Interviewer: The target is a cyclase from Nocardia, with this sequence: MTTIVHIDDTVRDYDTWKPAFDGLEQYFAEAGARNCRVARFTHNPNRVLVELDFGTVAEAEAFRDGLRKLIDLPATQILLVSHEVSILELVDDRRLTVRASS

The starting minibinder has this sequence: SEEERRKRIVRRVILLLSKILLAKPESLERIAQYFKQIFEARNDPERLKRVQRSALEEYAALYEEFREEAEELLRLLD

Designer: Every structure and binding outcome here comes from a predictive model, and none is measured.

Interviewer: What does binder Ala32 to Ile do?

Designer: It is predicted to weaken binding. Ala32, on the binder's second helix, rests against target Ala75, and with isoleucine the model cannot place the binder reliably. Two alanines let backbones approach closely, so a branched side chain may hold them apart. The starting sequence remains the working design, the one each variant is built on and compared with.

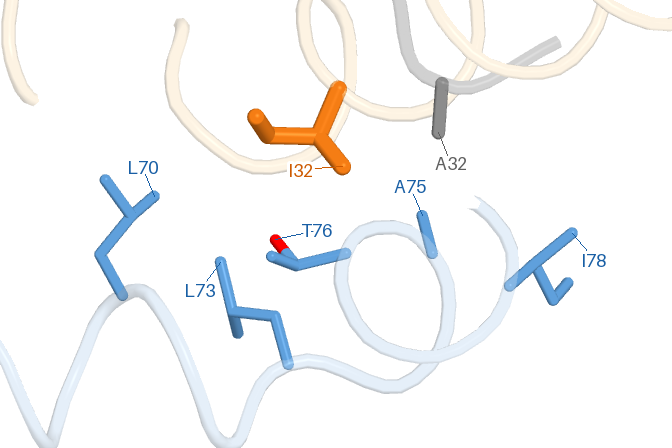
Binder Ala32 to Ile, with the old side chain gray, the new one orange, and target residues including Leu73, Ala75 and Ile78 blue. These views use one predicted model apiece and draw its polar contacts as dashes; the text follows the consensus of the predictions, so the two can differ.

Interviewer: And Ala32 to Trp at the same position?

Designer: That is a predicted loss. The close contact with target Ala75 gives way to an uncertain arrangement. Tryptophan offers plenty of hydrophobic surface, but its rigid double ring probably has nowhere to go.

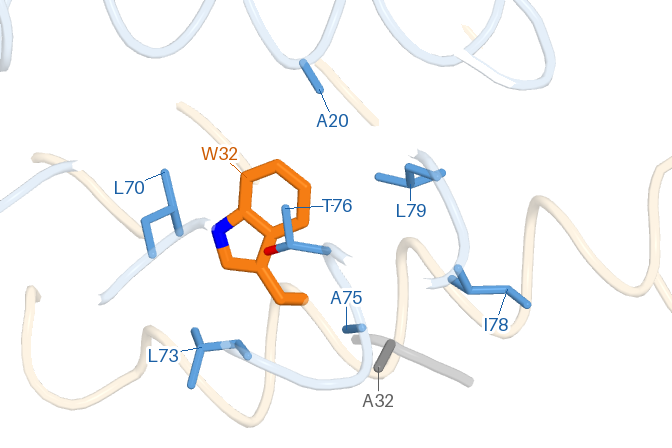
Binder Ala32 to Trp, with target Leu73, Ala75, Ile78 and Leu79.

Interviewer: On the binder's first helix, how does Arg11 to Phe fare?

Designer: The variant is less likely to bind, by the model. Arg11 lies against target Pro19, while the phenylalanine variant has no dependable placement. Aromatic rings can stack on proline, but this spot may prefer arginine's flexibility, or its positive charge near an acidic stretch of the target.

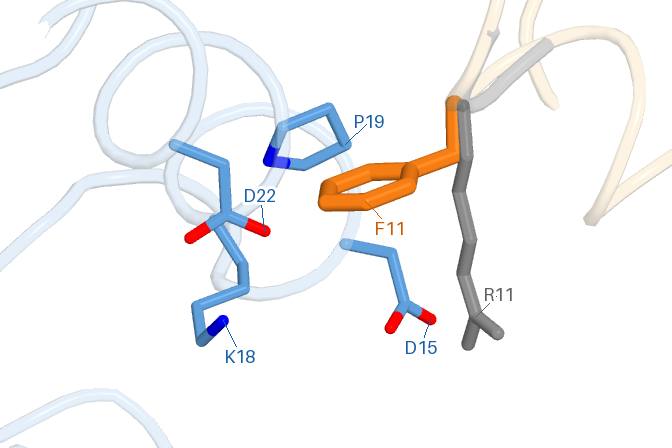
Binder Arg11 to Phe, laid onto the earlier design's pose, with target Asp15, Lys18, Pro19 and Asp22.

Interviewer: What about binder Leu22 to Lys?

Designer: The substitution is predicted to be harmful. Leu22, near the end of the first helix, meets target Leu24 and Tyr27, and with lysine no clear binding mode emerges. Presumably this hydrophobic patch would shield the charge from water without compensating for it.

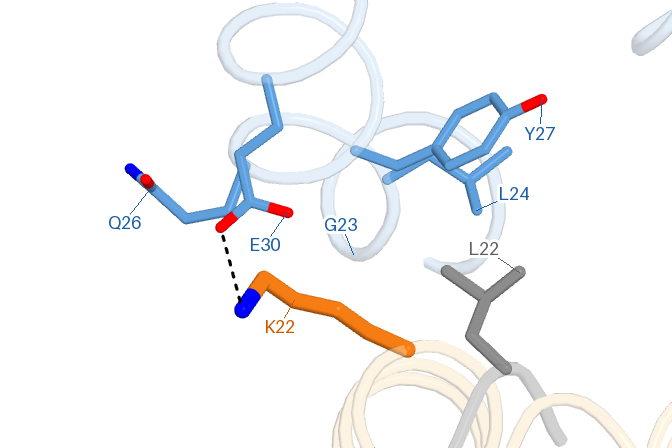
Binder Leu22 to Lys, with target Leu24, Tyr27 and Glu30.

Interviewer: What happens with binder Ser18 to Val?

Designer: The modelled interface deteriorates. Ser18, on the first helix, hydrogen bonds to the backbone of target Ala20 and sits against Gly23. Valine cannot make that bond and adds a branch where the helices run close. Either could explain why the complex becomes uncertain.

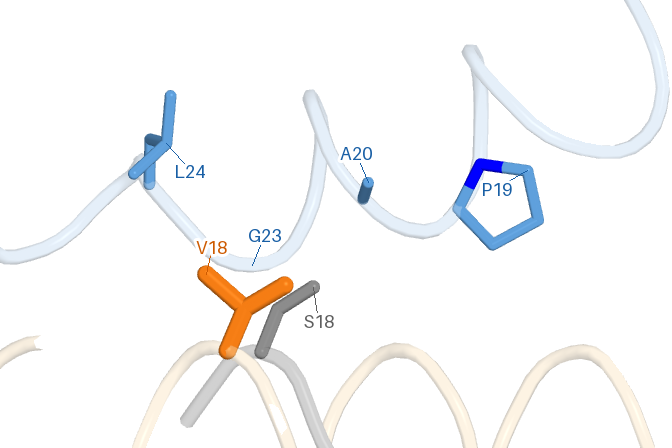
Binder Ser18 to Val, with target Pro19, Ala20, Gly23 and Leu24.

Interviewer: And binder Ile14 to Val?

Designer: Binding is predicted to weaken. From the first helix, Ile14 covers target Thr16, Pro19 and Ala20. Valine is just one carbon smaller, yet the model loses confidence in the docking, which suggests that isoleucine's extra reach fills useful space.

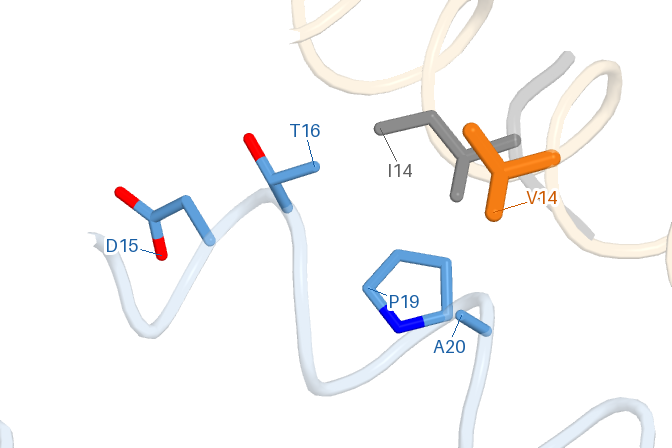
Binder Ile14 to Val, with target Thr16, Pro19 and Ala20.

Interviewer: How does binder Phe35 to Asp turn out?

Designer: It is a predicted loss, with no trustworthy complex. Phe35, on the second helix, has no consistent target contact in the working design, so contacts do not explain this. Aspartate is charged and a poor helix former, and it might disturb the binder's own fold.

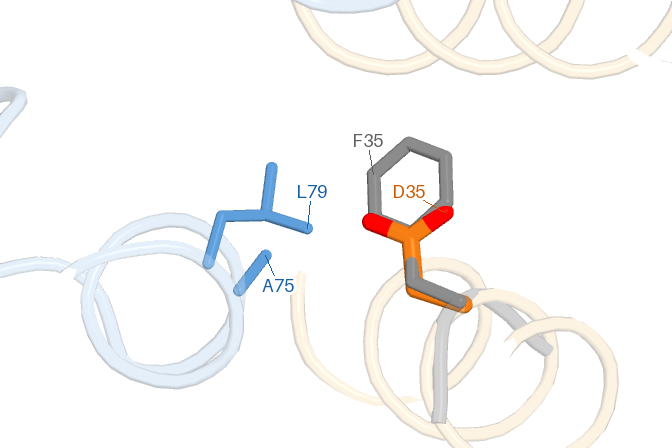
Binder Phe35 to Asp, laid onto the earlier design's pose, with target Ala75 and Leu79.

Interviewer: What does the model make of binder Ala32 to Lys?

Designer: It is predicted to be harmful. Alanine's fit against target Ala75 is replaced by no reliable pose. Lysine is flexible, but it is still long and charged, probably a poor match for a tight, nonpolar spot.

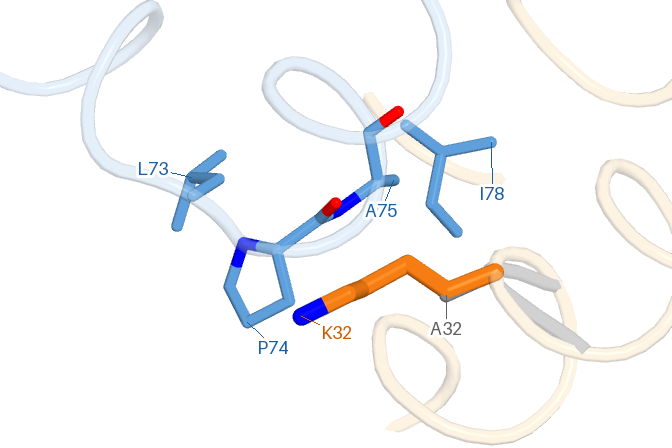
Binder Ala32 to Lys, laid onto the earlier design's pose, with target Pro74, Ala75 and Ile78.

Interviewer: And binder Leu15 to Lys?

Designer: That is predicted to strengthen binding greatly. This first-helix position touches target Asp22 both before and after. Leucine presents a nonpolar surface to the carboxylate, whereas lysine brings an opposite charge, so electrostatic attraction is a likely reason, although no specific salt bridge is indicated. Lys15 joins the working design.

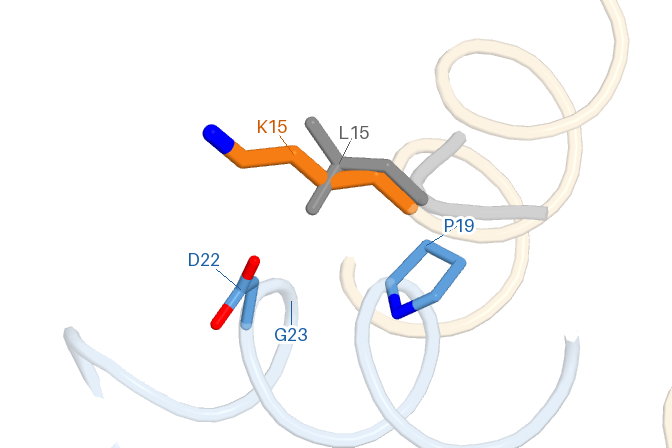
Binder Leu15 to Lys, with target Pro19, Asp22 and Gly23.

Interviewer: One helical turn along, what about binder Lys19 to Asn?

Designer: The modelled interface deteriorates sharply. Lys19 only grazes target Gly23, yet the asparagine variant cannot be placed with confidence. So light a contact hardly explains the effect. Losing a positive charge near an acidic target may matter, as may asparagine's weaker preference for helices.

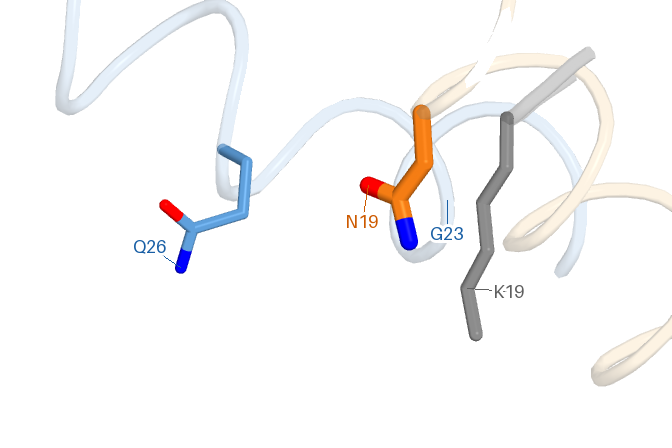
Binder Lys19 to Asn, with target Gly23 and Gln26.

Interviewer: How does binder Ser18 to Leu fare?

Designer: It is a large predicted loss. Serine nestles against target Ala20 and Gly23, bonding to the Ala20 backbone, while leucine leaves the binding mode unresolved. As with valine, the hydroxyl is gone and the added bulk probably crowds the target helix.

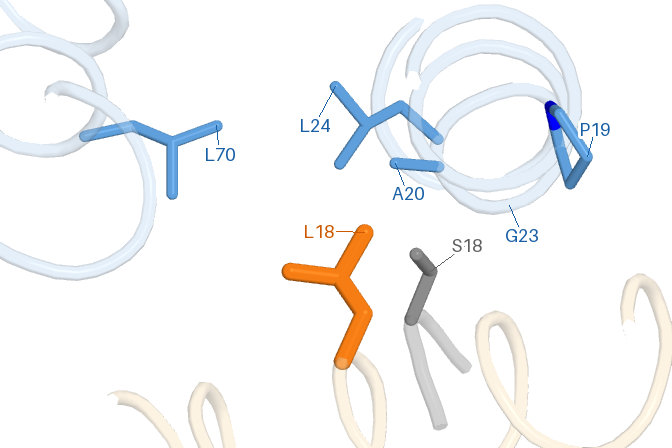
Binder Ser18 to Leu, with target Ala20, Gly23, Leu24 and Leu70.

Interviewer: And Ser18 to His?

Designer: By the model, this variant is far less likely to bind. No credible arrangement replaces serine's contacts with target Ala20 and Gly23. Histidine can form hydrogen bonds, so polarity alone seems insufficient. Together, the substitutions here suggest a need for a donor small enough to reach the backbone.

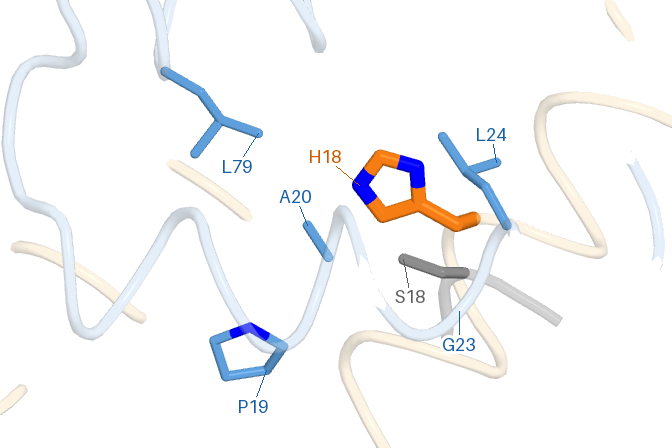
Binder Ser18 to His, with target Ala20, Gly23, Leu24 and Leu79.

Interviewer: What happens with binder Leu21 to Asn?

Designer: It is predicted to be helpful. Late in the first helix, leucine brushes target Leu70, and asparagine instead brushes Leu73 and Ala75. Elsewhere, binder Lys19 settles against target Gly23 as binder Ser18 loses that contact, and binder Phe35 reaches target Ala20. Asparagine's own contacts explain little, so the gain may reflect a small shift in seating. Asn21 is carried forward.

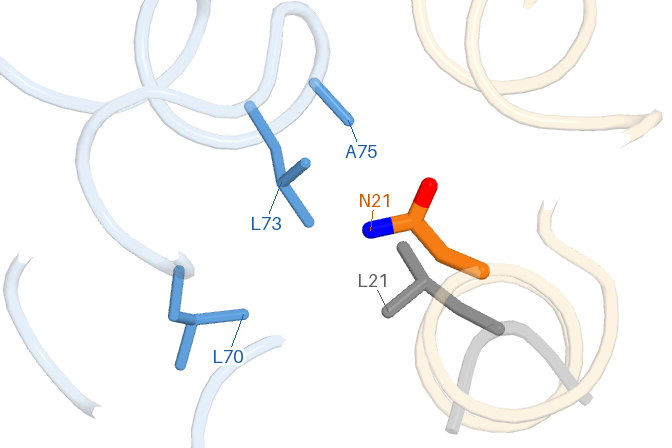
Binder Leu21 to Asn, with target Leu70, Leu73 and Ala75.

Interviewer: What about binder Ala32 to Phe?

Designer: Binding is predicted to weaken greatly. Ala32 now fits against target Pro74 as well as Ala75, and with phenylalanine the docking becomes unreliable. Branched, charged and aromatic replacements all fare worse here, which points to size as the shared problem.

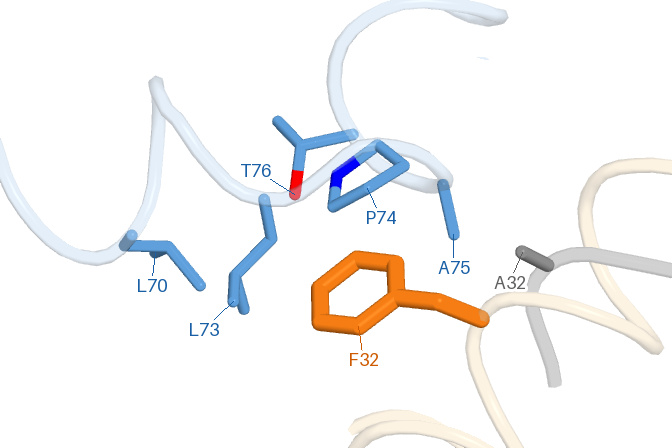
Binder Ala32 to Phe, with target Leu73, Pro74, Ala75 and Thr76.

Interviewer: And binder Leu28 to Ser?

Designer: The modelled interface improves. Leu28, early in the second helix, leans on target Leu73. Serine keeps that contact, adds Pro74 and hydrogen bonds to the backbone of Ala75. Binder Asn21 now sits firmly on target Ala75 and bonds to Thr76, and binder Leu22 reaches target Leu70, although binder Phe35 leaves target Ala20. The smaller side chain plausibly lets these surfaces draw together. Ser28 enters the working design.

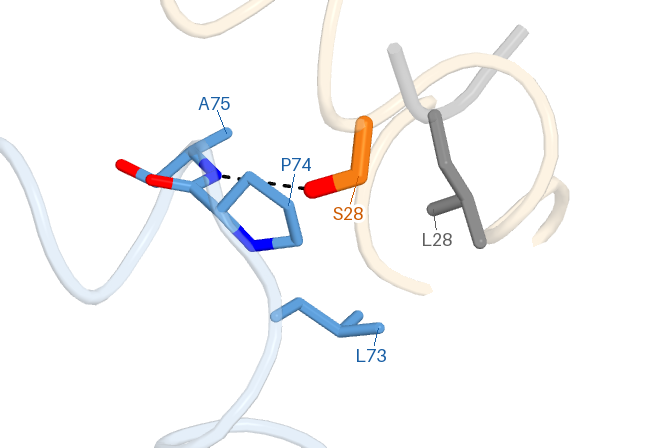
Binder Leu28 to Ser, with target Leu73, Pro74 and Ala75.

Interviewer: How does binder Asn21 to Trp turn out?

Designer: It is a predicted loss. Tryptophan keeps the contacts with target Leu73 and Ala75 and adds Leu24 and Leu70, but gives up the hydrogen bond to Thr76. Binder Pro25 and Ser28 both lose target Leu73, and Ser28 also loses target Pro74. The ring seems to gain its own contacts by prying its neighbours away, so Asn21 stays.

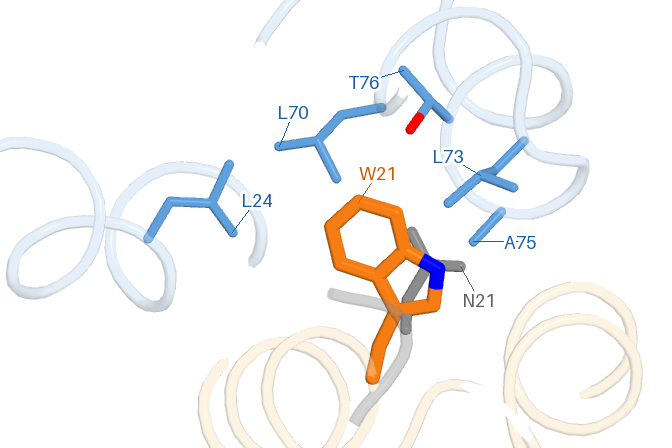
Binder Asn21 to Trp, with target Leu24, Leu70, Leu73, Ala75 and Thr76.

Interviewer: Which design is best overall?

Designer: The one combining Leu15 to Lys, Leu21 to Asn and Leu28 to Ser. Its interface is modelled with confidence, and it is predicted to be far more likely to bind than the start. Its sequence is: SEEERRKRIVRRVIKLLSKINLAKPESSERIAQYFKQIFEARNDPERLKRVQRSALEEYAALYEEFREEAEELLRLLD

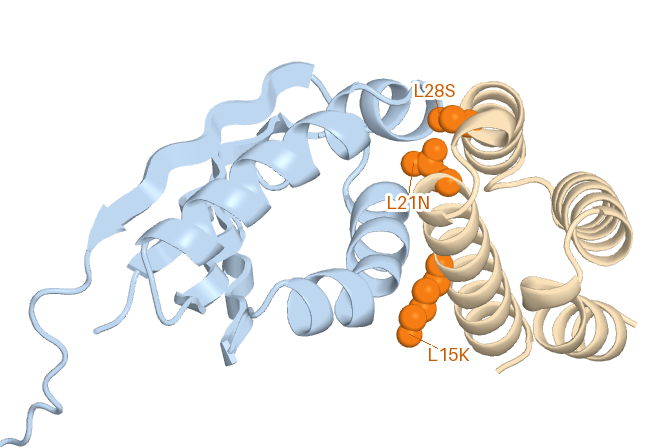
The whole final complex, with the target pale blue, the binder pale orange and the side chains that differ from the start as orange spheres.

Interviewer: What does this target want from a binder?

Designer: Along the binder's first helix, the predictions favor hydrophobic side chains at Ile14, over target Thr16, Pro19 and Ala20, and at Leu22, against target Leu24, Tyr27 and Leu70. They favor long, positive side chains at Arg11, Lys15 and Lys19, with Lys15 facing target Asp22. Compact polar residues supply the hydrogen bonds: binder Ser18 and Ser28 to the backbone of target Ala20 and Ala75 respectively, and binder Asn21 to target Thr76.

On the second helix, they favor a tiny residue at Ala32 and keeping Phe35, which in the final model lies against target Ala75, Ile78 and Leu79. The binder changes to avoid, by these predictions, are shortening Ile14, putting charge at 22 or 35, removing it from 11, 15 or 19, and placing bulk at 18, 21, 28 or 32, where a close fit appears to count for more than extra hydrophobic surface.